A tryptophan on a loop, the only one in the site, was the most distinctive residue on this face of the target, the UPF0225 protein YchJ from Methylophaga frappieri. The binder was a nanobody, and each mutation was made on the best design so far, the incumbent. All structures and binding outcomes here were predicted computationally rather than measured.

Target sequence: MATQLMRARYSAFTLGKIDFLLQTLHPDKRQPDDREHLETICATTTWLGLTILANTQQTDTASVEFVAFYDDSPLGQLHERSQFTYETGLWFYRDGLILPPVSLPRNAVCLCGSGLKFKRCHGR

Starting nanobody: QVQLQESGGGLVQPGGSLRLSCAASGSEVRDFIMGWYRQPPGKQREWVATITLKGRLIYADSVKGRFAISRDNAKNTVYLQMNDLKPEDTAVYYCNALYMNHKSWGQGTQVTVSS

Co-folded model of the target and the binder:
Amino acid sequence: MATQLMRARYSAFTLGKIDFLLQTLHPDKRQPDDREHLETICATTTWLGLTILANTQQTDTASVEFVAFYDDSPLGQLHERSQFTYETGLWFYRDGLILPPVSLPRNAVCLCGSGLKFKRCHGR
Amino acid sequence: QVQLQESGGGLVQPGGSLRLSCAASGSEVRDFIMGWYRQPPGKQREWVATITLKGRLIYADSVKGRFAISRDNAKNTVYLQMNDLKPEDTAVYYCNALYMNHKSWGQGTQVTVSS
């Protein structure tokens, strides 16, 4: 399932598993500088959570829309609709469309684990 | 998506200075890891400088102390201040934006350092 791959790739970003990220990128989309770029993202970003907002799947393709949150002030968001292909028994990430930030409830508990409401923490 | 346009390149004598600009549209630069790269004549593209999501500045050894990357969120622009330029700095300079699963590149601006 493409959503399982998206969750696994998110975990790989949080854990710095660069080889997994490279292996699950579709070969047609790989570039010589991919390792360096993925290392930079993993080394400089603290991820706070992933929410899958929508997914659609056809026979050999899938679209997964998600928001990944990162630690910044105000709260960082990476909102994307990603495209995946199923080939030779494996799902691959190809690319995606960057989307505008989603609205967050001000009274919800902040994703950072502080125990504060969003409006009093990362939503200031 | 995010579109990047470099400007500010040109011909300069050794020891001179230039400031490159990378104007972004379609998204805000503060949401990306922003970087500068360069491609010298006949060589592969090489990394120059990065500004991280939290604003940390990181430089290649060859440009430390001479180049400064900065970000102006109000103008949605990233800069590269290049001082004490050397002939070896001659290259096409590219900015890029890294977003979790993506990278975007500008079209590049030529910097030529010669007497």
């Amino acid at each position: 399932m493409a959503t399982q791959l998206m969750r696994a790739r998110y975990s790989a970003f949080t854990l710095g598993k660069i080889d997994f990220l490279l292996q699950t990128l579709h070969p047609d989309k790989r570039q010589p500088d991919d390792r360096e770029h993925l290392e930079t993202i993993c080394a400089t970003t603290t991820w706070l959570g992933l929410t899958i907002l929508a997914n659609t799947q056809q026979t050999d393709t899938a679209s997964v829309e998600f928001v990944a949150f990162y630690d910044d002030s105000p709260l960082g968001q990476l909102h994307e609709r990603s495209q995946f292909t199923y080939e030779t028994g494996l799902w691959f990430y190809r690319d995606g469309l960057i989307l505008p930030p989603v609205s967050l409830p001000r009274n919800a508990v902040c994703l950072c684990g502080s125990g504060l409401k969003f409006k009093r923490c990362h939503g200031r | 998506q995010v579109q990047l346009q470099e400007s500010g390149g040109g011909l300069v004598q050794p020891g001179g200075s230039l400031r490159l600009s990378c104007a972004a549209s379609g998204s805000e630069v503060r949401d990306f890891i922003m970087g500068w790269y360069r491609q010298p004549p006949g060589k592969q593209r090489e990394w120059v400088a990065t500004i991280t999501l939290k604003g940390r500045l990181i430089y290649a050894d060859s440009v430390k102390g001479r180049f400064a990357i900065s970000r102006d969120n109000a103008k949605n622009t990233v800069y590269l201040q290049m001082n004490d330029l050397k002939p070896e700095d001659t290259a096409v300079y590219y900015c890029n934006a890294l977003y979790m699963n993506h990278k975007s590149w500008g079209q590049g601006t030529q910097v030529t350092v010669s007497s």

Numbering runs sequentially along each chain and follows no antibody convention.

## Round 1: Arg30 to asparagine

Asparagine went in place of Arg30 in CDR1. The starting nanobody had no reliable placement on the target, so the arginine had no assignable contacts. The prediction was essentially unchanged and the placement still uncertain, leaving the starting design as the incumbent.

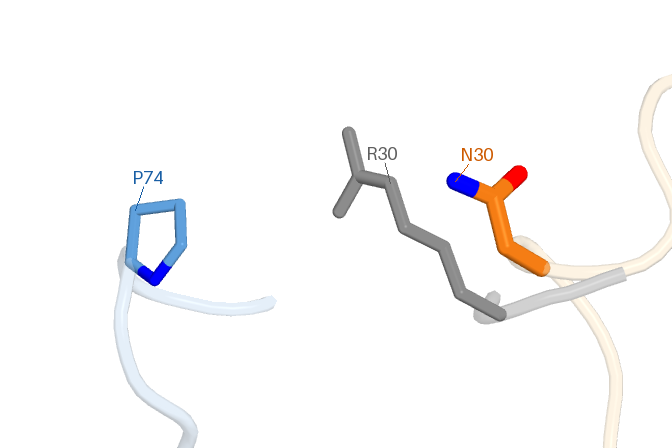
Asparagine in place of Arg30 with target Pro74, showing the old side chain in gray, the new one in orange and the target in blue. In every panel, a dashed line is a polar contact in that particular model; the text goes by what most predictions agree on, which may be fewer bonds.

## Round 2: Met100 to phenylalanine

In CDR3, phenylalanine replaced Met100, whose partners were likewise undefined. The variant came out about level with the incumbent. The aromatic ring brought no convincing binding mode, and methionine stayed.

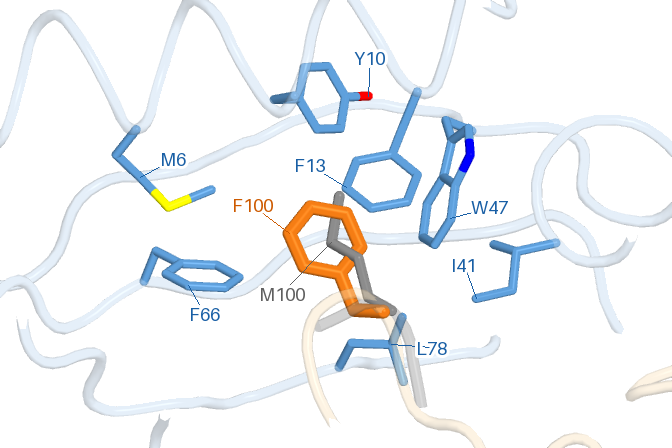
Phenylalanine in place of Met100, with target Phe13, Trp47 and Phe66.

## Round 3: Asn101 to isoleucine

Isoleucine was tried in place of Asn101, another CDR3 residue without established contacts. The calculation disfavored it, and it was dropped. With neither design reliably docked, contacts could not explain the decline.

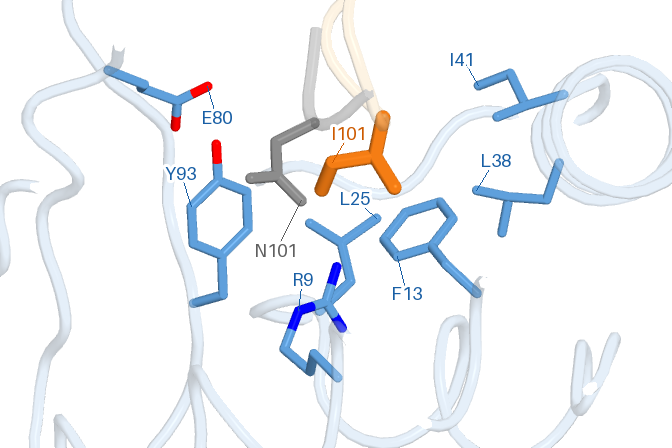
Isoleucine in place of Asn101, with target Arg9, Phe13, Glu80 and Tyr93.

## Round 4: Leu98 to tyrosine

Leu98 in CDR3, also without defined partners, became tyrosine. Predicted binding hardly moved. The larger, more polar side chain left the complex unresolved, and leucine was retained.

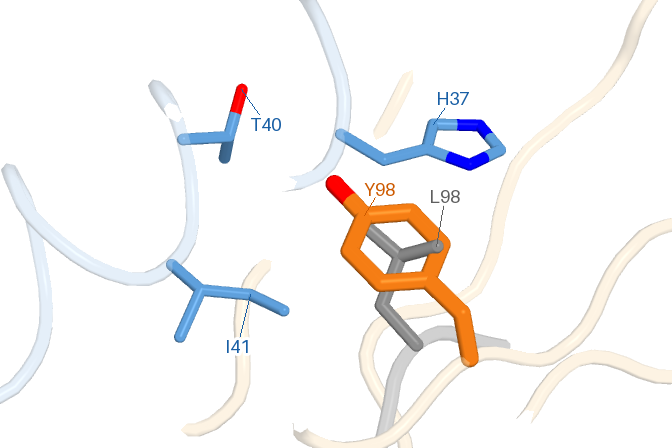
Tyrosine in place of Leu98, with target His37, Thr40 and Ile41.

## Round 5: Leu53 to tryptophan

Tryptophan went in place of Leu53, a CDR2 residue with no dependable contacts. This design scored far above the incumbent and succeeded it. The nanobody now had a well-defined placement, with Trp53 hydrogen-bonding to target Thr45 and resting against Thr45, Tyr70 and Leu78. An indole offers both a broad nonpolar face and a hydrogen-bond donor, which probably suited this partly polar patch.

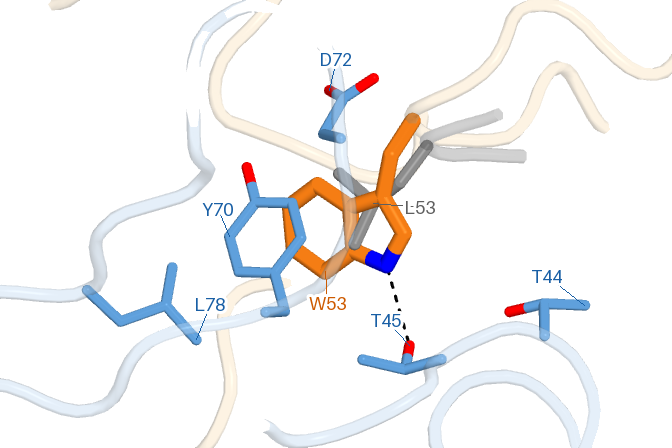
Tryptophan in place of Leu53, with target Thr45, Tyr70 and Leu78.

## Round 6: Met100 to tyrosine

With Trp53 carried forward, tyrosine replaced Met100, which had nestled among target Tyr10, Phe13, Trp47, Phe66 and Leu78. The variant was predicted to bind far more weakly and was discarded. It no longer docked reliably. Methionine can bend to fit between aromatic rings, whereas a rigid ring tipped with a hydroxyl may have crowded this pocket.

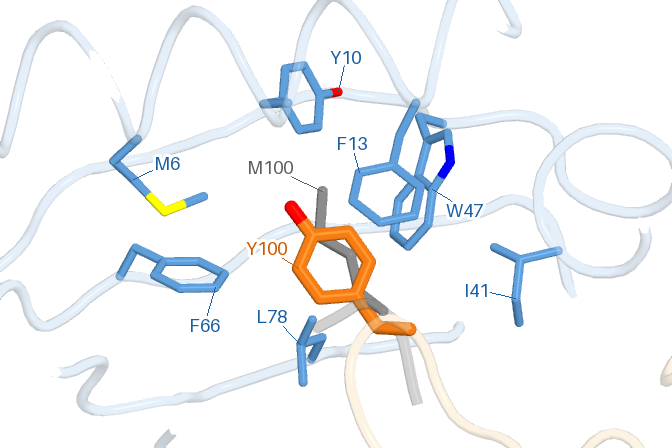
Tyrosine in place of Met100, with target Tyr10, Phe13, Trp47 and Phe66.

## Round 7: Asp31 to glutamate

Glutamate took the place of Asp31 in CDR1, which had only grazed target Tyr70 and Leu78. It came out behind in the prediction, so aspartate remained. The longer acid brushed the same residues and also target Ile98. Bringing a charge toward nonpolar surface might have been costly, but such faint contacts explained little.

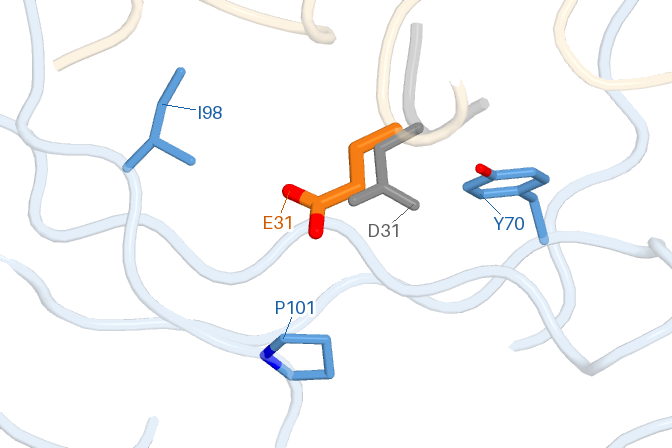
Glutamate in place of Asp31, with target Tyr70, Ile98 and Pro101.

## Round 8: Trp53 to serine

Serine replaced Trp53, the CDR2 residue that hydrogen-bonded to target Thr45 and lay against Tyr70 and Leu78. The calculation strongly disfavored the mutation, and tryptophan was kept. The placement became uncertain, as it had been with leucine. Apparently neither a small hydrogen-bonding group nor a medium aliphatic one could stand in for the indole.

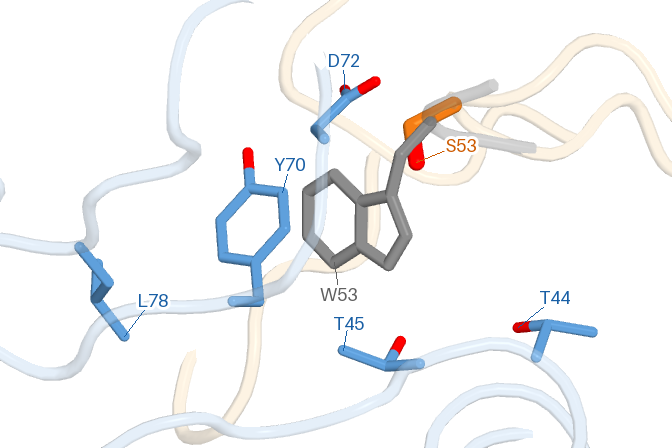
Serine in place of Trp53, with target Thr45, Tyr70 and Leu78.

## Round 9: Phe32 to isoleucine

In CDR1, isoleucine went in place of Phe32, which had leaned on target Ile98. The variant scored far below the incumbent and was set aside. No trustworthy complex remained. The shorter, branched side chain may have missed target Ile98, or the ring may have been supporting the nanobody's own loops.

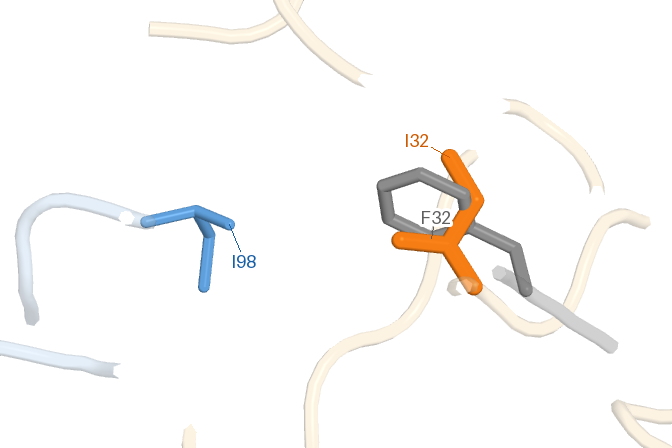
Isoleucine in place of Phe32, with target Ile98.

## Round 10: Tyr99 to glutamate

Glutamate replaced Tyr99 in CDR3, which had packed against target Leu78 and Ile98 and hydrogen-bonded to the backbone of target His79. The mutation was predicted to impair binding severely and was not kept. The nanobody lost its defined position, plausibly because a carboxylate is costly to strip of water beside hydrophobic side chains.

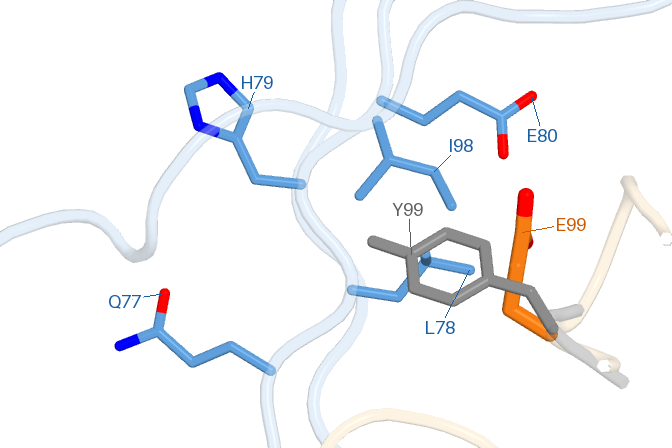
Glutamate in place of Tyr99, with target Leu78, His79 and Ile98.

## Round 11: Asn96 to arginine

Arginine went in place of Asn96, which sat at the base of CDR3 and only skimmed target His37. The design came out ahead in the prediction and became the incumbent, now carrying Trp53 and Arg96. The arginine formed salt bridges with target Asp33 and Glu36, suggesting that its reach and positive charge suited this acidic stretch.

Other contacts shifted too. Binder Tyr37 gave up its packing and hydrogen bond with target His37 for a hydrogen bond to Glu36, and binder Arg45 lost its salt bridge to target Asp33. New hydrogen bonds joined the binder's Met100 backbone to target His37, and binder Asn101 to target Glu80.

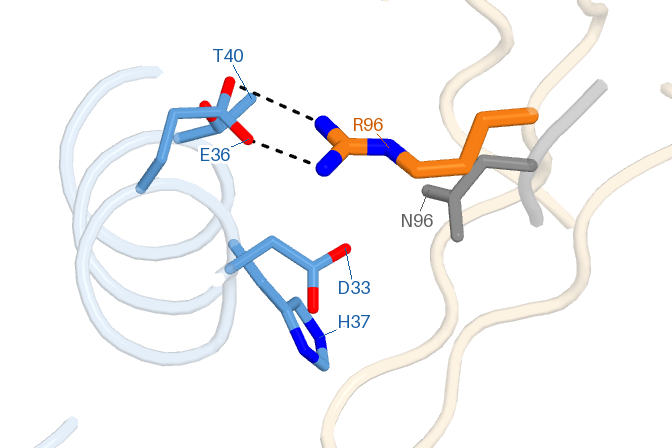
Arginine in place of Asn96, with target Asp33, Glu36 and His37.

## Round 12: Met100 to threonine

Threonine replaced Met100, which now touched target Phe13, Trp47, Phe66, Ala68 and Leu78 while its backbone bonded to target His37. The variant fell far behind in the prediction and was dropped. Its placement was unreliable, and the short, polar threonine had probably left the aromatic pocket underfilled.

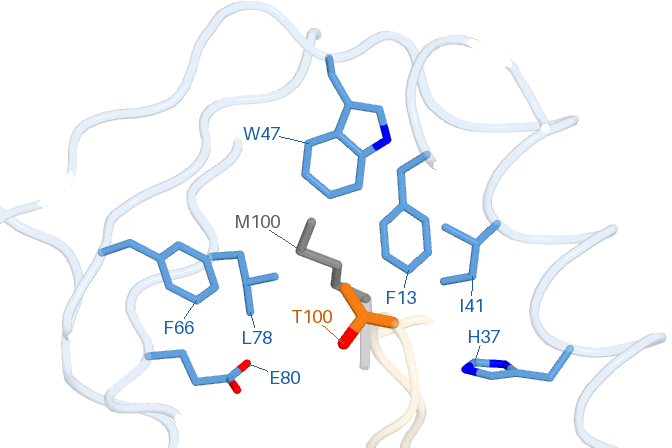
Threonine in place of Met100, with target Phe13, Trp47, Phe66 and Leu78.

## Round 13: Tyr99 to phenylalanine

Phenylalanine was tried in place of Tyr99, which still contacted target Leu78, Ile98 and the His79 backbone. It scored far below the incumbent, which stood. The complex could no longer be modelled with confidence. Removing the hydroxyl eliminated the side chain's ability to hydrogen-bond, and perhaps an aromatic ring sat well here only when tethered that way.

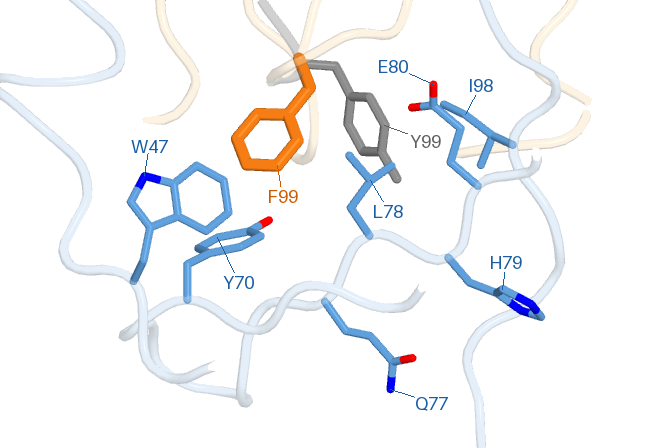
Phenylalanine in place of Tyr99, with target Tyr70, Leu78, His79 and Ile98.

## Round 14: Arg96 to histidine

Histidine took the place of Arg96, the salt-bridge partner of target Asp33 and Glu36. Much weaker binding was predicted, so arginine stayed. No dependable docking emerged. Histidine is shorter and mostly uncharged at neutral pH, but the neutral asparagine had allowed a defined complex, so the ring may also have fitted poorly.

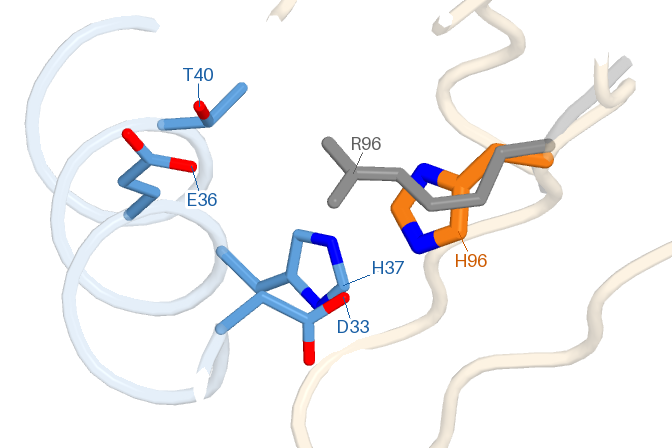
Histidine in place of Arg96, with target Asp33, Glu36 and His37.

## Round 15: Met100 to leucine

Leucine replaced Met100 in the pocket lined by target Phe13, Trp47, Phe66, Ala68 and Leu78. The mutation was heavily disfavored by the calculation and was not adopted. Leucine kept that packing except with Ala68, but the backbone hydrogen bond to target His37 disappeared. Binder Asn101 and His102 also lost their hydrogen bonds to target Glu80, as did the His102 backbone to target His37. Although similar to methionine in size and hydrophobicity, leucine is branched and may have nudged the loop out of position.

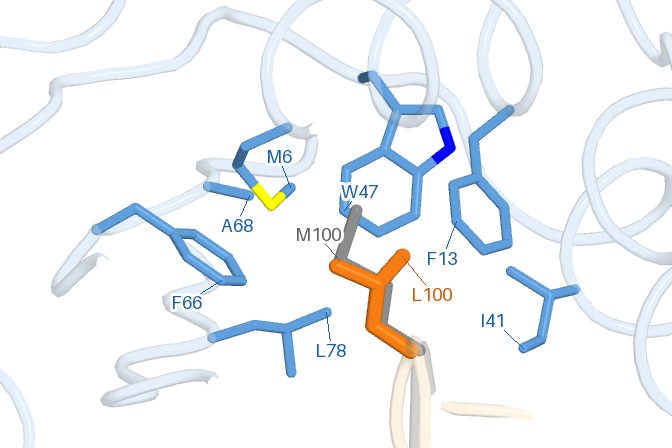
Leucine in place of Met100, with target Phe13, Trp47, Phe66 and Ala68.

## Round 16: Tyr99 to isoleucine

Isoleucine went in place of Tyr99, which lay against target Leu78 and Ile98 and bonded to the His79 backbone. The design was predicted to bind far more tightly and became the incumbent. Ile99 packed against target Tyr70 and Leu78, so the tyrosine's hydrogen bond was dispensable. Given the phenylalanine result, compact aliphatic shape probably mattered more than hydrophobicity alone.

Elsewhere, binder Trp53 gained packing with target Asp72, the binder's Lys54 backbone hydrogen-bonded to that aspartate, and binder Arg96 settled against target His37. Binder Met100 lost its contact with target Ala68 and its backbone bond to His37, and binder Asn101 its bond to target Glu80. Those same losses had accompanied leucine at position 100, so they alone were unlikely to explain that setback.

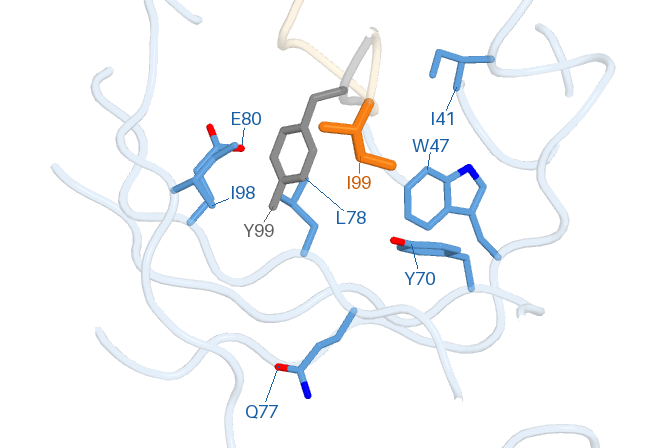
Isoleucine in place of Tyr99, with target Tyr70, Leu78 and Ile98.

## What the predictions favored

The best design overall carried Trp53, Arg96 and Ile99. It scored far above the starting nanobody, with a confidently modelled interface.

Final nanobody: QVQLQESGGGLVQPGGSLRLSCAASGSEVRDFIMGWYRQPPGKQREWVATITWKGRLIYADSVKGRFAISRDNAKNTVYLQMNDLKPEDTAVYYCRALIMNHKSWGQGTQVTVSS

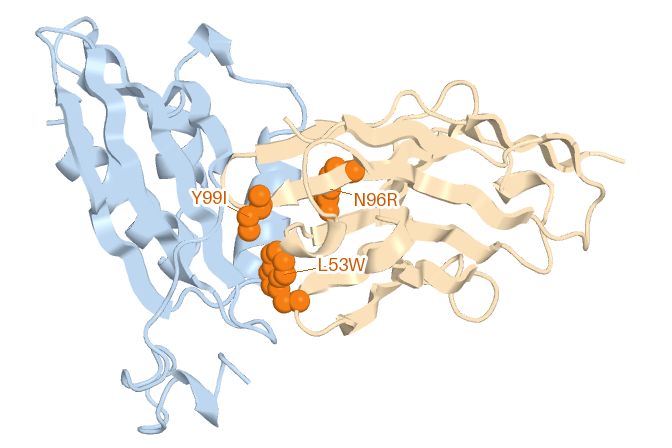
The whole final complex, with the target in pale blue, the binder in pale orange and the side chains that differ from the start as orange spheres.

The predictions favored closely fitted nonpolar side chains on the binder: flexible methionine at 100 among target Phe13, Trp47, Phe66 and Leu78, compact isoleucine at 99 against target Tyr70 and Leu78, and phenylalanine at 32 on target Ile98. At 53 they favored tryptophan, which combined broad packing with a hydrogen bond to target Thr45.

At 96 they favored a long, positive side chain, with arginine ending up paired with target Glu36. In the same vein, binder Lys54 paired with target Asp71, and binder Lys103 with target Asp33 and Asp34, though neither lysine was varied. Binder Asn101 and His102 added hydrogen bonds to target Arg9 and Glu80, respectively.

By these calculations, the binder residues to avoid were serine or leucine at 53, histidine at 96, glutamate or phenylalanine at 99, and tyrosine, threonine or leucine at 100. Isoleucine at 32 was also costly, as to a lesser degree were glutamate at 31 and, in an undocked design, isoleucine at 101. Even conservative mutations could sharply impair predicted binding, so side-chain shape appeared to matter as much as chemical class.